# Nanobody variants against a Bacteroidales antitoxin

The target is a ribbon-helix-helix domain protein from Bacteroidales, the antitoxin component of a toxin-antitoxin system.

Target sequence: MSAKITQDNLYMLLPLKIGWLAPWLSEDKGISLTEAIKRIYRSKLYKKLSTESTQYWHLGPVDLYNELKKEF

Starting nanobody, numbered sequentially along the chain: QWQLVESGGGLVQAGGSLRLSCTASGFTDIIVRMGWYRQTAGNEREWVALIFGDVLPFYADSVKGRFTISRDNAKNTVYLQMNSLKPEDTAVYYCTAFTGEGRSRRFDHYWGQGTPVTVSS

Folding the sequences together gives this model.
Amino acid sequence: MSAKITQDNLYMLLPLKIGWLAPWLSEDKGISLTEAIKRIYRSKLYKKLSTESTQYWHLGPVDLYNELKKEF
Amino acid sequence: QWQLVESGGGLVQAGGSLRLSCTASGFTDIIVRMGWYRQTAGNEREWVALIFGDVLPFYADSVKGRFTISRDNAKNTVYLQMNSLKPEDTAVYYCTAFTGEGRSRRFDHYWGQGTPVTVSS
């Protein structure tokens, strides 16, 4: 079993979550993969995702994408 | 047929540097993320460094400040600059690529054959 997720180890989950969102946003908005990654990194969603206390790191790809697309 | 071709491994003294390269070719899906894992004998592969596109890197705590990952998207090549090497960095380093089809949520992981790195004390 994984250790409890804390602010210090949350970074280990972020590549998985970004990997879900980037190709989806690129396809949906017709933008390059690089532009999609930049938008995700700068988004309010990413700030929440990278902050342990928000608990957004629990969410799956559909929930996360629904939040992300509200910003674009 | 897809390929991940690694280079740059070898033997180096502690405190030294090495630069690994990995070039991806023959992929039909978009490569979202590239990077490296490493493995010592009798242990699981461990995450070292990953980069999304050419813009967003992630590092394991054990290598932060010593290793730098970068990617040339035009060449589909990822680089790992390894500085201040320690004997515990000795491992086989595997290039990895992660592909995705966003709407279908189909994601696949690909592995190179590995390049040995030995850091002597």
């Amino acid at each position: 079993m994984s250790a409890k997720i804390t602010q210090d180890n949350l970074y280990m989950l972020l590549p998985l979550k970004i990997g879900w969102l980037a190709p989806w946003l690129s396809e949906d908005k017709g933008i390059s993969l690089t532009e999609a990654i930049k938008r995700i990194y700068r988004s309010k969603l990413y700030k929440k995702l990278s902050t342990e206390s928000t608990q957004y790191w629990h969410l799956g790809p559909v929930d996360l994408y629904n939040e992300l697309k509200k910003e674009f | 047929q897809w390929q991940l071709v690694e280079s740059g491994g070898g033997l180096v003294q502690a405190g030294g540097s090495l630069r690994l390269s990995c070039t991806a070719s023959g992929f039909t899906d978009i490569i979202v993320r590239m990077g490296w894992y490493r493995q010592t004998a009798g242990n699981e592969r461990e995450w070292v460094a990953l980069i999304f596109g050419d813009v967003l890197p992630f590092y394991a705590d054990s290598v932060k400040g010593r290793f730098t990952i970068s990617r040339d998207n035009a060449k589909n090549t990822v680089y790992l600059q390894m500085n201040s090497l320690k004997p515990e960095d000795t491992a086989v380093y595997y290039c990895t690529a992660f592909t995705g089809e966003g709407r279908s949520r189909r994601f696949d992981h690909y592995w190179g054959q590995g390049t040995p790195v030995t850091v002597s004390s």

All structures here are computed, and the effect of each replacement is inferred from those predictions rather than measured.

## CDR1 beside target Pro15

Q: The first mutant changes the binder's arginine 33 to methionine. Arg33 hydrogen-bonds to the backbone of target Pro15. How does it compare with the reference, the best design so far?

A: It is predicted to bind worse, so the starting design remains the reference. The mutant has no reliable modelled pose, but the hydrogen bond may matter in this setting.

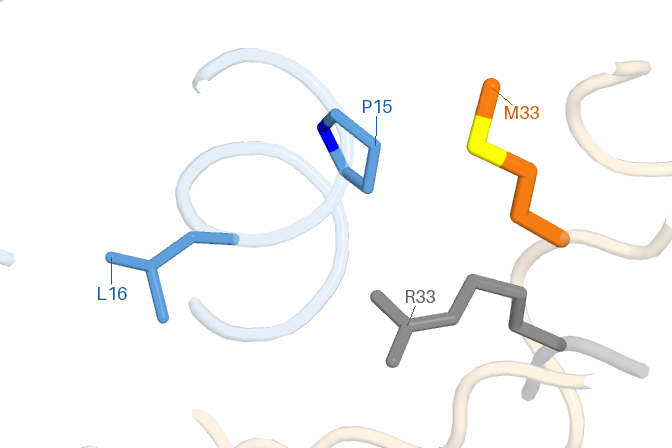
Arginine 33 (gray, old) to methionine (orange, new), with target Pro15 and Leu16 in blue. Each close-up shows one of several predicted models, with close polar atoms joined by dashes; the description keeps to bonds found in a majority of the models.

## CDR3 along target Gly19 to Asp28

Q: Binder Phe98 rests against target Gly19. What follows from changing phenylalanine 98 to glutamate?

A: Predicted binding is far worse. Glycine leaves an open patch of helix that a ring can cover, and a charged group probably suits it poorly.

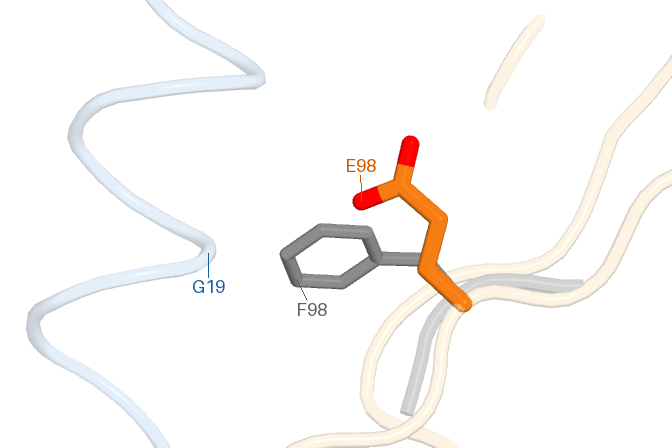
Phenylalanine 98 to glutamate, overlaid on the reference pose near target Gly19.

Q: The backbone of binder Gly102 hydrogen-bonds to target Glu27. What about glycine 102 to serine?

A: This replacement is predicted to be deleterious. Serine may restrict the loop shape that presents the backbone to the target.

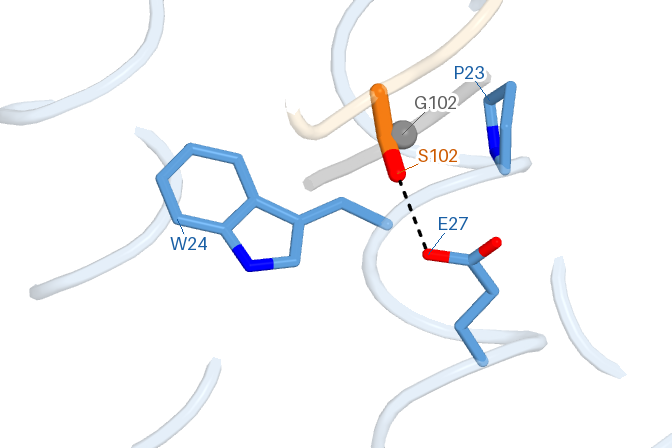
Glycine 102 to serine, with target Pro23, Trp24 and Glu27.

Q: Binder Arg103 lies against target Glu27, hydrogen-bonds to it through its own backbone, and forms a salt bridge with target Asp28. How does arginine 103 to serine fare?

A: The mutant is predicted to bind worse. Short, neutral serine cannot form the salt bridge, a likely cost.

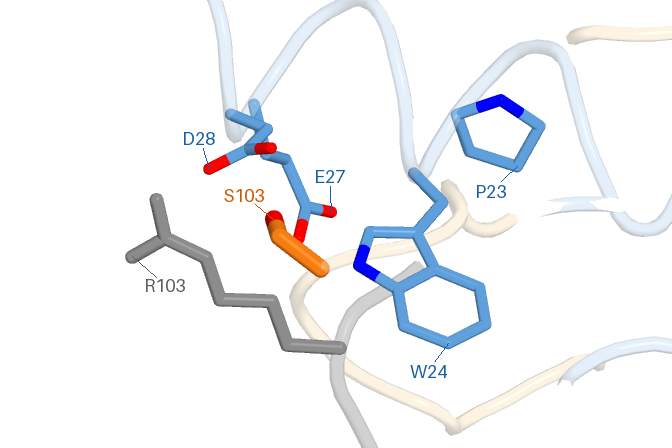
Arginine 103 to serine, overlaid on the reference pose near target Pro23, Trp24, Glu27 and Asp28.

Q: What does arginine 103 to methionine do beside the same acidic pair?

A: It is predicted to be strongly deleterious. Length without charge appears insufficient, though the contacts do not explain why methionine fares worse than serine.

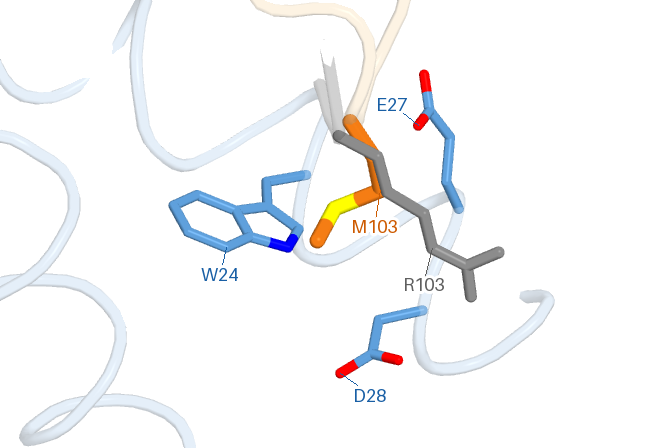
Arginine 103 to methionine, overlaid on the reference pose near target Trp24, Glu27 and Asp28.

Q: Binder Arg103 meets target Glu27 and Asp28, while binder Phe107 touches target Trp20. What if arginine 103 to lysine accompanies phenylalanine 107 to leucine?

A: The pair is predicted to bind far worse. Lysine keeps the charge with less reach, and leucine lacks the aromatic ring. Either or both could be responsible.

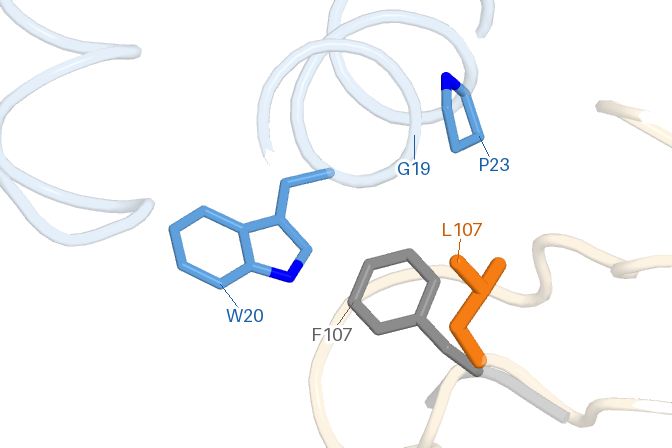
Phenylalanine 107 to leucine, overlaid on the reference pose near target Gly19, Trp20 and Pro23.

Q: How does phenylalanine 107 to threonine fare alone, at the contact with target Trp20?

A: Far worse binding is predicted. Threonine is probably too small to cover the tryptophan as a ring does.

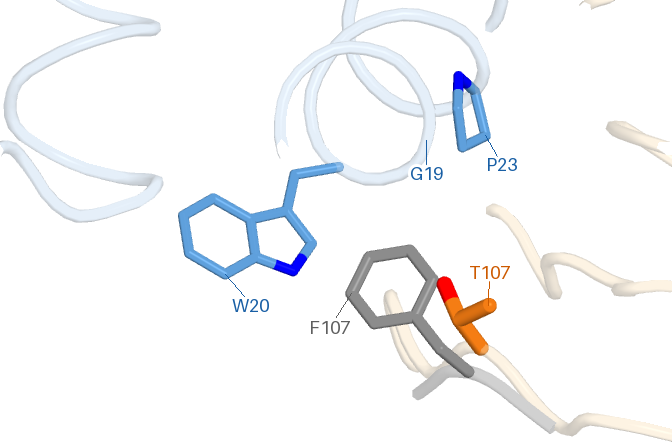
Phenylalanine 107 to threonine, overlaid on the reference pose near target Gly19, Trp20 and Pro23.

## Across CDR1 and CDR3

Q: Binder Ile31, in CDR1, only grazes target Leu33. What is the effect of isoleucine 31 to leucine?

A: It is predicted to be deleterious. So slight a contact does not explain the result.

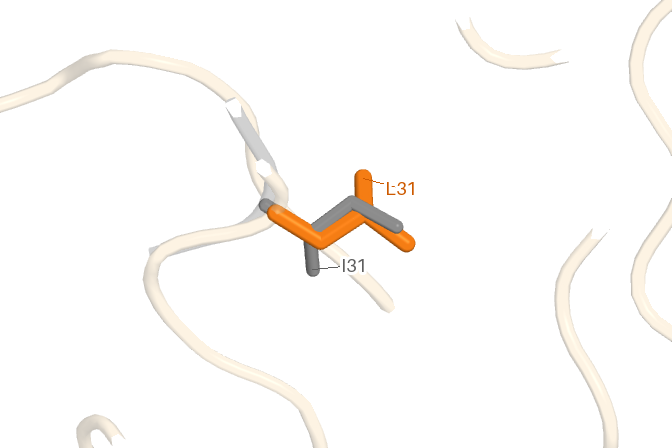
Isoleucine 31 to leucine, overlaid on the reference pose, with no target residue close enough to draw.

Q: What happens with glycine 102 to arginine, where the binder's backbone bonds to target Glu27?

A: The mutant is predicted to bind far worse, despite bringing positive charge near acidic residues. The loop may need glycine's small size or flexibility.

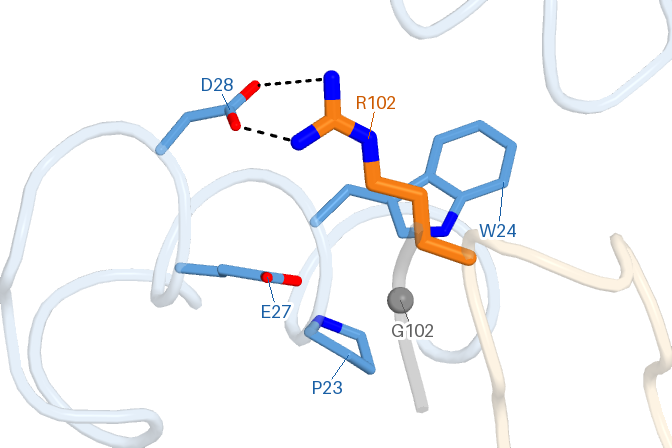
Glycine 102 to arginine, with target Pro23, Trp24, Glu27 and Asp28.

Q: How does arginine 103 to phenylalanine fare at the contact with target Glu27 and Asp28?

A: Predicted binding is worse. Like serine and methionine, the ring offers no charge to pair with the target's aspartate, which may be why.

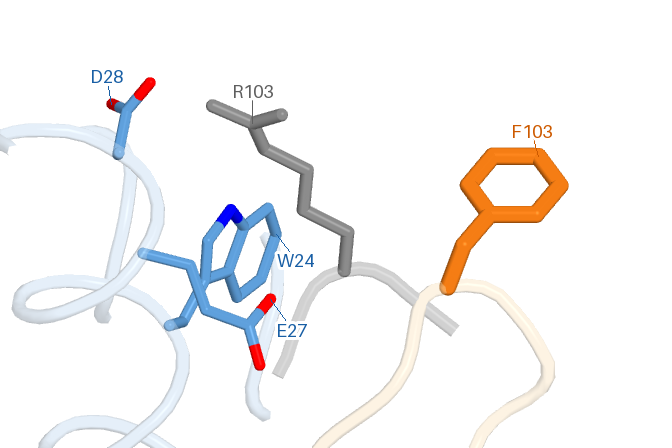
Arginine 103 to phenylalanine, overlaid on the reference pose near target Trp24, Glu27 and Asp28.

Q: Binder Arg33 donates a hydrogen bond to the backbone of target Pro15. What about arginine 33 to lysine?

A: This replacement is predicted to be deleterious. Positive charge alone seems insufficient here, and side-chain shape may matter more.

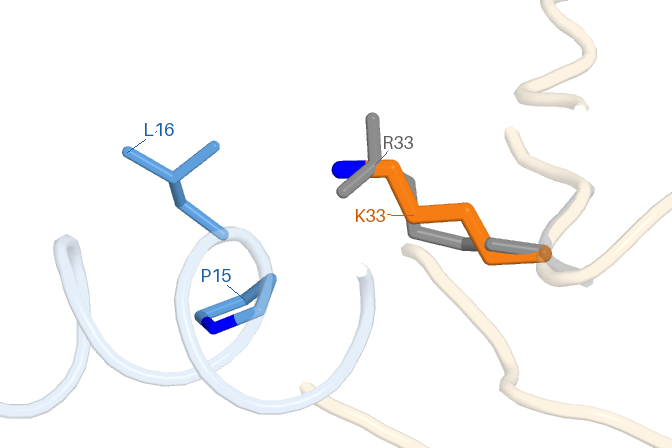
Arginine 33 to lysine, with target Pro15 and Leu16.

Q: What does glycine 102 to proline do at the backbone contact with target Glu27?

A: The mutant is predicted to bind worse. Proline stiffens the backbone and lacks an amide hydrogen. Taken with serine and arginine, it suggests that this loop prefers glycine.

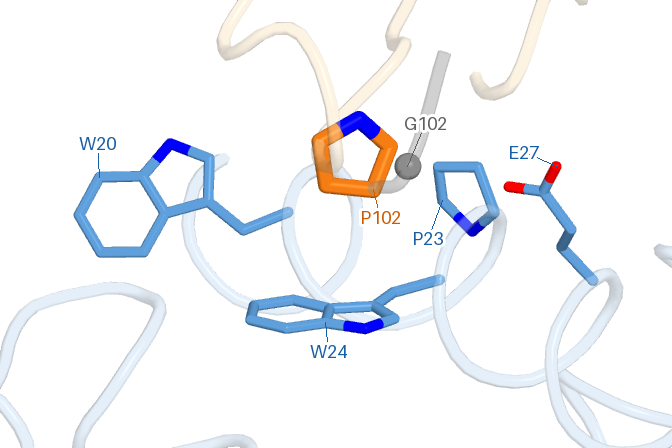
Glycine 102 to proline, with target Trp20, Pro23, Trp24 and Glu27.

## CDR2 and CDR1 around target Ile37 and Pro15

Q: Binder Gly53, in CDR2, lightly brushes target Ile37. How does glycine 53 to asparagine fare?

A: It is predicted to be strongly deleterious, perhaps because a side chain crowds the target helix. No mutant so far has a dependable pose, so these explanations are tentative.

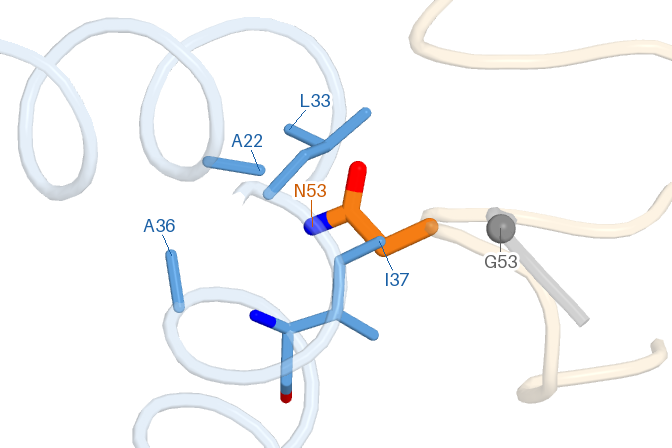
Glycine 53 to asparagine, overlaid on the reference pose near target Ala22, Leu33, Ala36 and Ile37.

Q: Binder Phe52 sits against target Pro15, Ile18, Gly19 and Ile37. What follows from phenylalanine 52 to leucine?

A: The mutant is predicted to bind better and becomes the reference. Leu52 keeps these contacts except Gly19, which binder Val32 now reaches. Binder Asp54 gains a hydrogen bond to target Thr34, while binder Val55 loses target Lys38. A smaller hydrophobic side chain may let the neighbouring loops settle closer.

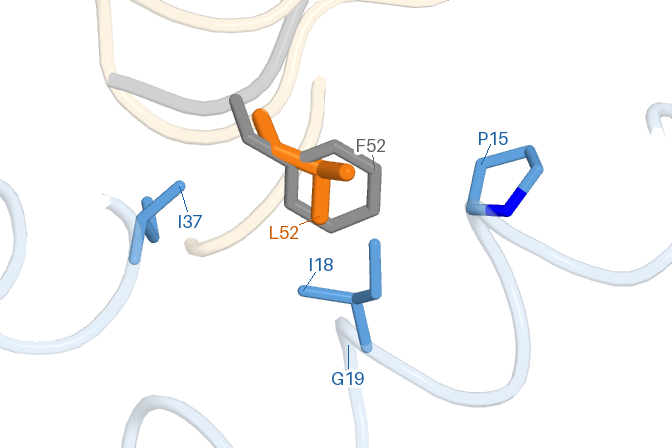
Phenylalanine 52 to leucine, with target Pro15, Ile18, Gly19 and Ile37.

Q: With Leu52 in place, binder Arg33 touches target Pro15 and Leu16 and still bonds to the Pro15 backbone. What does arginine 33 to methionine do now?

A: It is predicted to be beneficial and is carried forward. Met33 touches both residues without the hydrogen bond. Binder Phe98 shifts from target Gly19 to Leu16, and binder Phe107 picks up target Gly19.

Only position 52 distinguishes this mutant from the first, so the effect depends on that residue. Leucine may seat the binder so that nonpolar contact at 33 outweighs the bond.

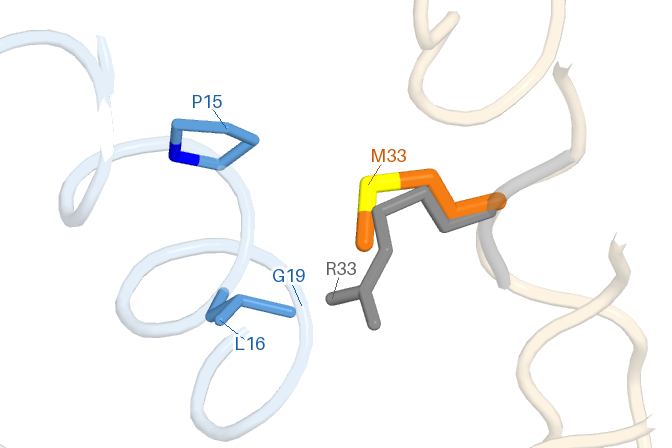
Arginine 33 to methionine, with target Pro15, Leu16 and Gly19.

## CDR3 near target Trp20 and Pro23

Q: Binder Gly100 scarcely reaches target Pro23, and binder Phe107 now contacts target Leu16, Gly19 and Trp20. What if glycine 100 to tyrosine accompanies phenylalanine 107 to tyrosine?

A: Better binding is predicted, and both replacements join the reference. Tyr100 lies against target Pro23, Trp24 and Glu27, hydrogen-bonding to Glu27. Tyr107 contacts target Trp20 and Trp24, with hydrogen bonds to the Trp20 backbone and to Trp24.

Elsewhere, binder Phe98 regains target Gly19, and binder Glu101 no longer sits near the like charge of target Glu27. Binder Met33 loses target Leu16, and binder Trp47 loses target Pro15. Tyrosine's ring and hydroxyl plausibly suit this mixed aromatic and polar surface, but neither replacement can be credited alone.

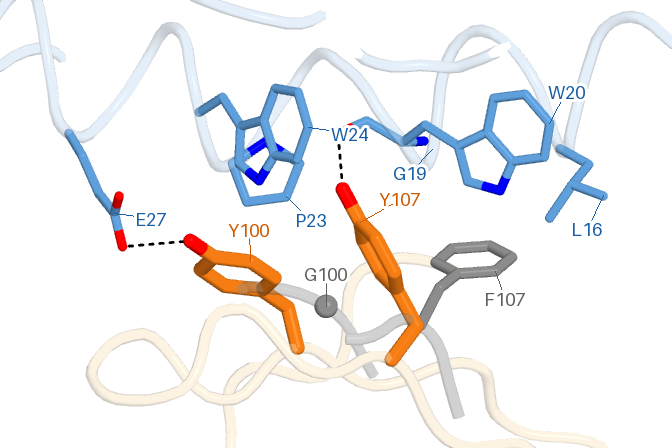
Glycine 100 to tyrosine and phenylalanine 107 to tyrosine, with target residues including Trp20, Pro23, Trp24 and Glu27.

## CDR2 along target Thr34 to Tyr41

Q: Binder Leu52 contacts target Pro15, Ile18 and Ile37, and binder Val55 contacts target Thr34 and Ile37. How do leucine 52 to asparagine and valine 55 to proline fare together?

A: The mutant is predicted to bind far worse, and the reference stands. Its pose is uncertain. Asparagine may bring polarity into a hydrophobic patch, proline may distort the loop, or both.

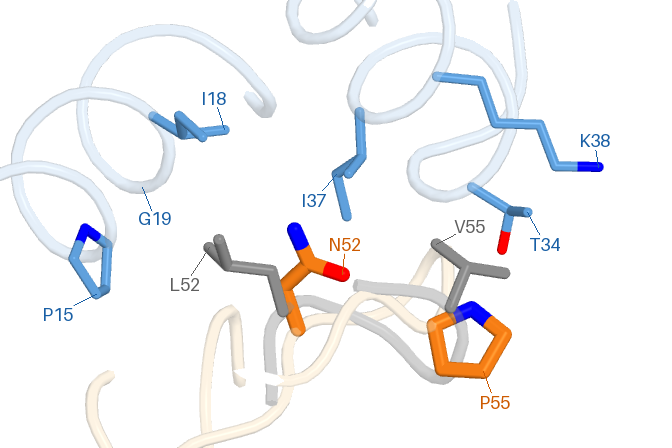
Leucine 52 to asparagine and valine 55 to proline, overlaid on the reference pose near target Pro15, Ile18, Thr34 and Ile37.

Q: Binder Gly53 skims target Ile37, and binder Leu56 rests on target Ile37 and Tyr41. What about glycine 53 to proline with leucine 56 to lysine?

A: The pair is predicted to be strongly deleterious and is not kept. No trustworthy pose emerges. Losing glycine may again disturb the loop, and lysine may suit the nonpolar contact poorly, but their effects cannot be separated.

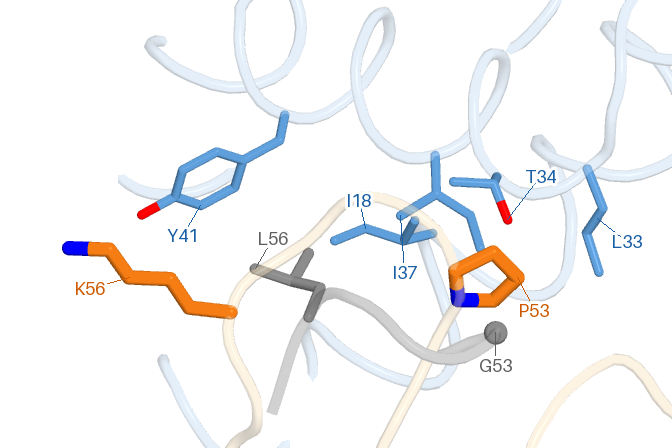
Glycine 53 to proline and leucine 56 to lysine, overlaid on the reference pose near target Ile18, Leu33, Thr34, Ile37 and Tyr41.

## The whole interface

The highest-ranked variant carries Met33, Leu52, Tyr100 and Tyr107. It is predicted to bind far better than the start, with a confidently modelled interface.

Its sequence: QWQLVESGGGLVQAGGSLRLSCTASGFTDIIVMMGWYRQTAGNEREWVALILGDVLPFYADSVKGRFTISRDNAKNTVYLQMNSLKPEDTAVYYCTAFTYEGRSRRYDHYWGQGTPVTVSS

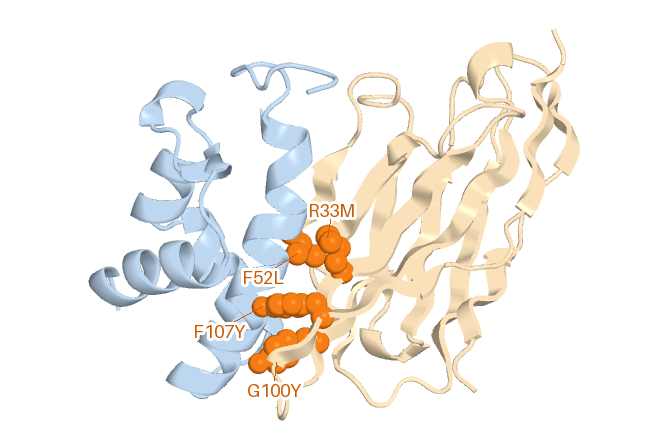
The final complex, with the target pale blue, the binder pale orange and side chains that differ from the start as orange spheres.

The predictions favor hydrophobic cover for target Pro15, Ile18, Ile37 and Tyr41, supplied by binder Leu50, Leu52, Val55, Leu56 and Phe58. Methionine at binder position 33 is favored with leucine at 52, but not with phenylalanine. Framework Trp47 and Asp61 meet target Tyr11.

From target Leu16 to Glu27, they favor aromatic CDR3 side chains: Phe98 and the hydrogen-bonding pair Tyr100 and Tyr107. Target Glu27 and Asp28 appear to suit a nearby arginine. Binder Arg103 provides the salt bridge at the start, whereas Arg105 does so in the final model.

The predictions argue against putting polar or charged groups in place of hydrophobic contacts, removing the rings at binder positions 98 and 107, or replacing binder Gly53. In the starting design, at least, they also favor leaving Ile31, Gly102 and Arg103 unchanged.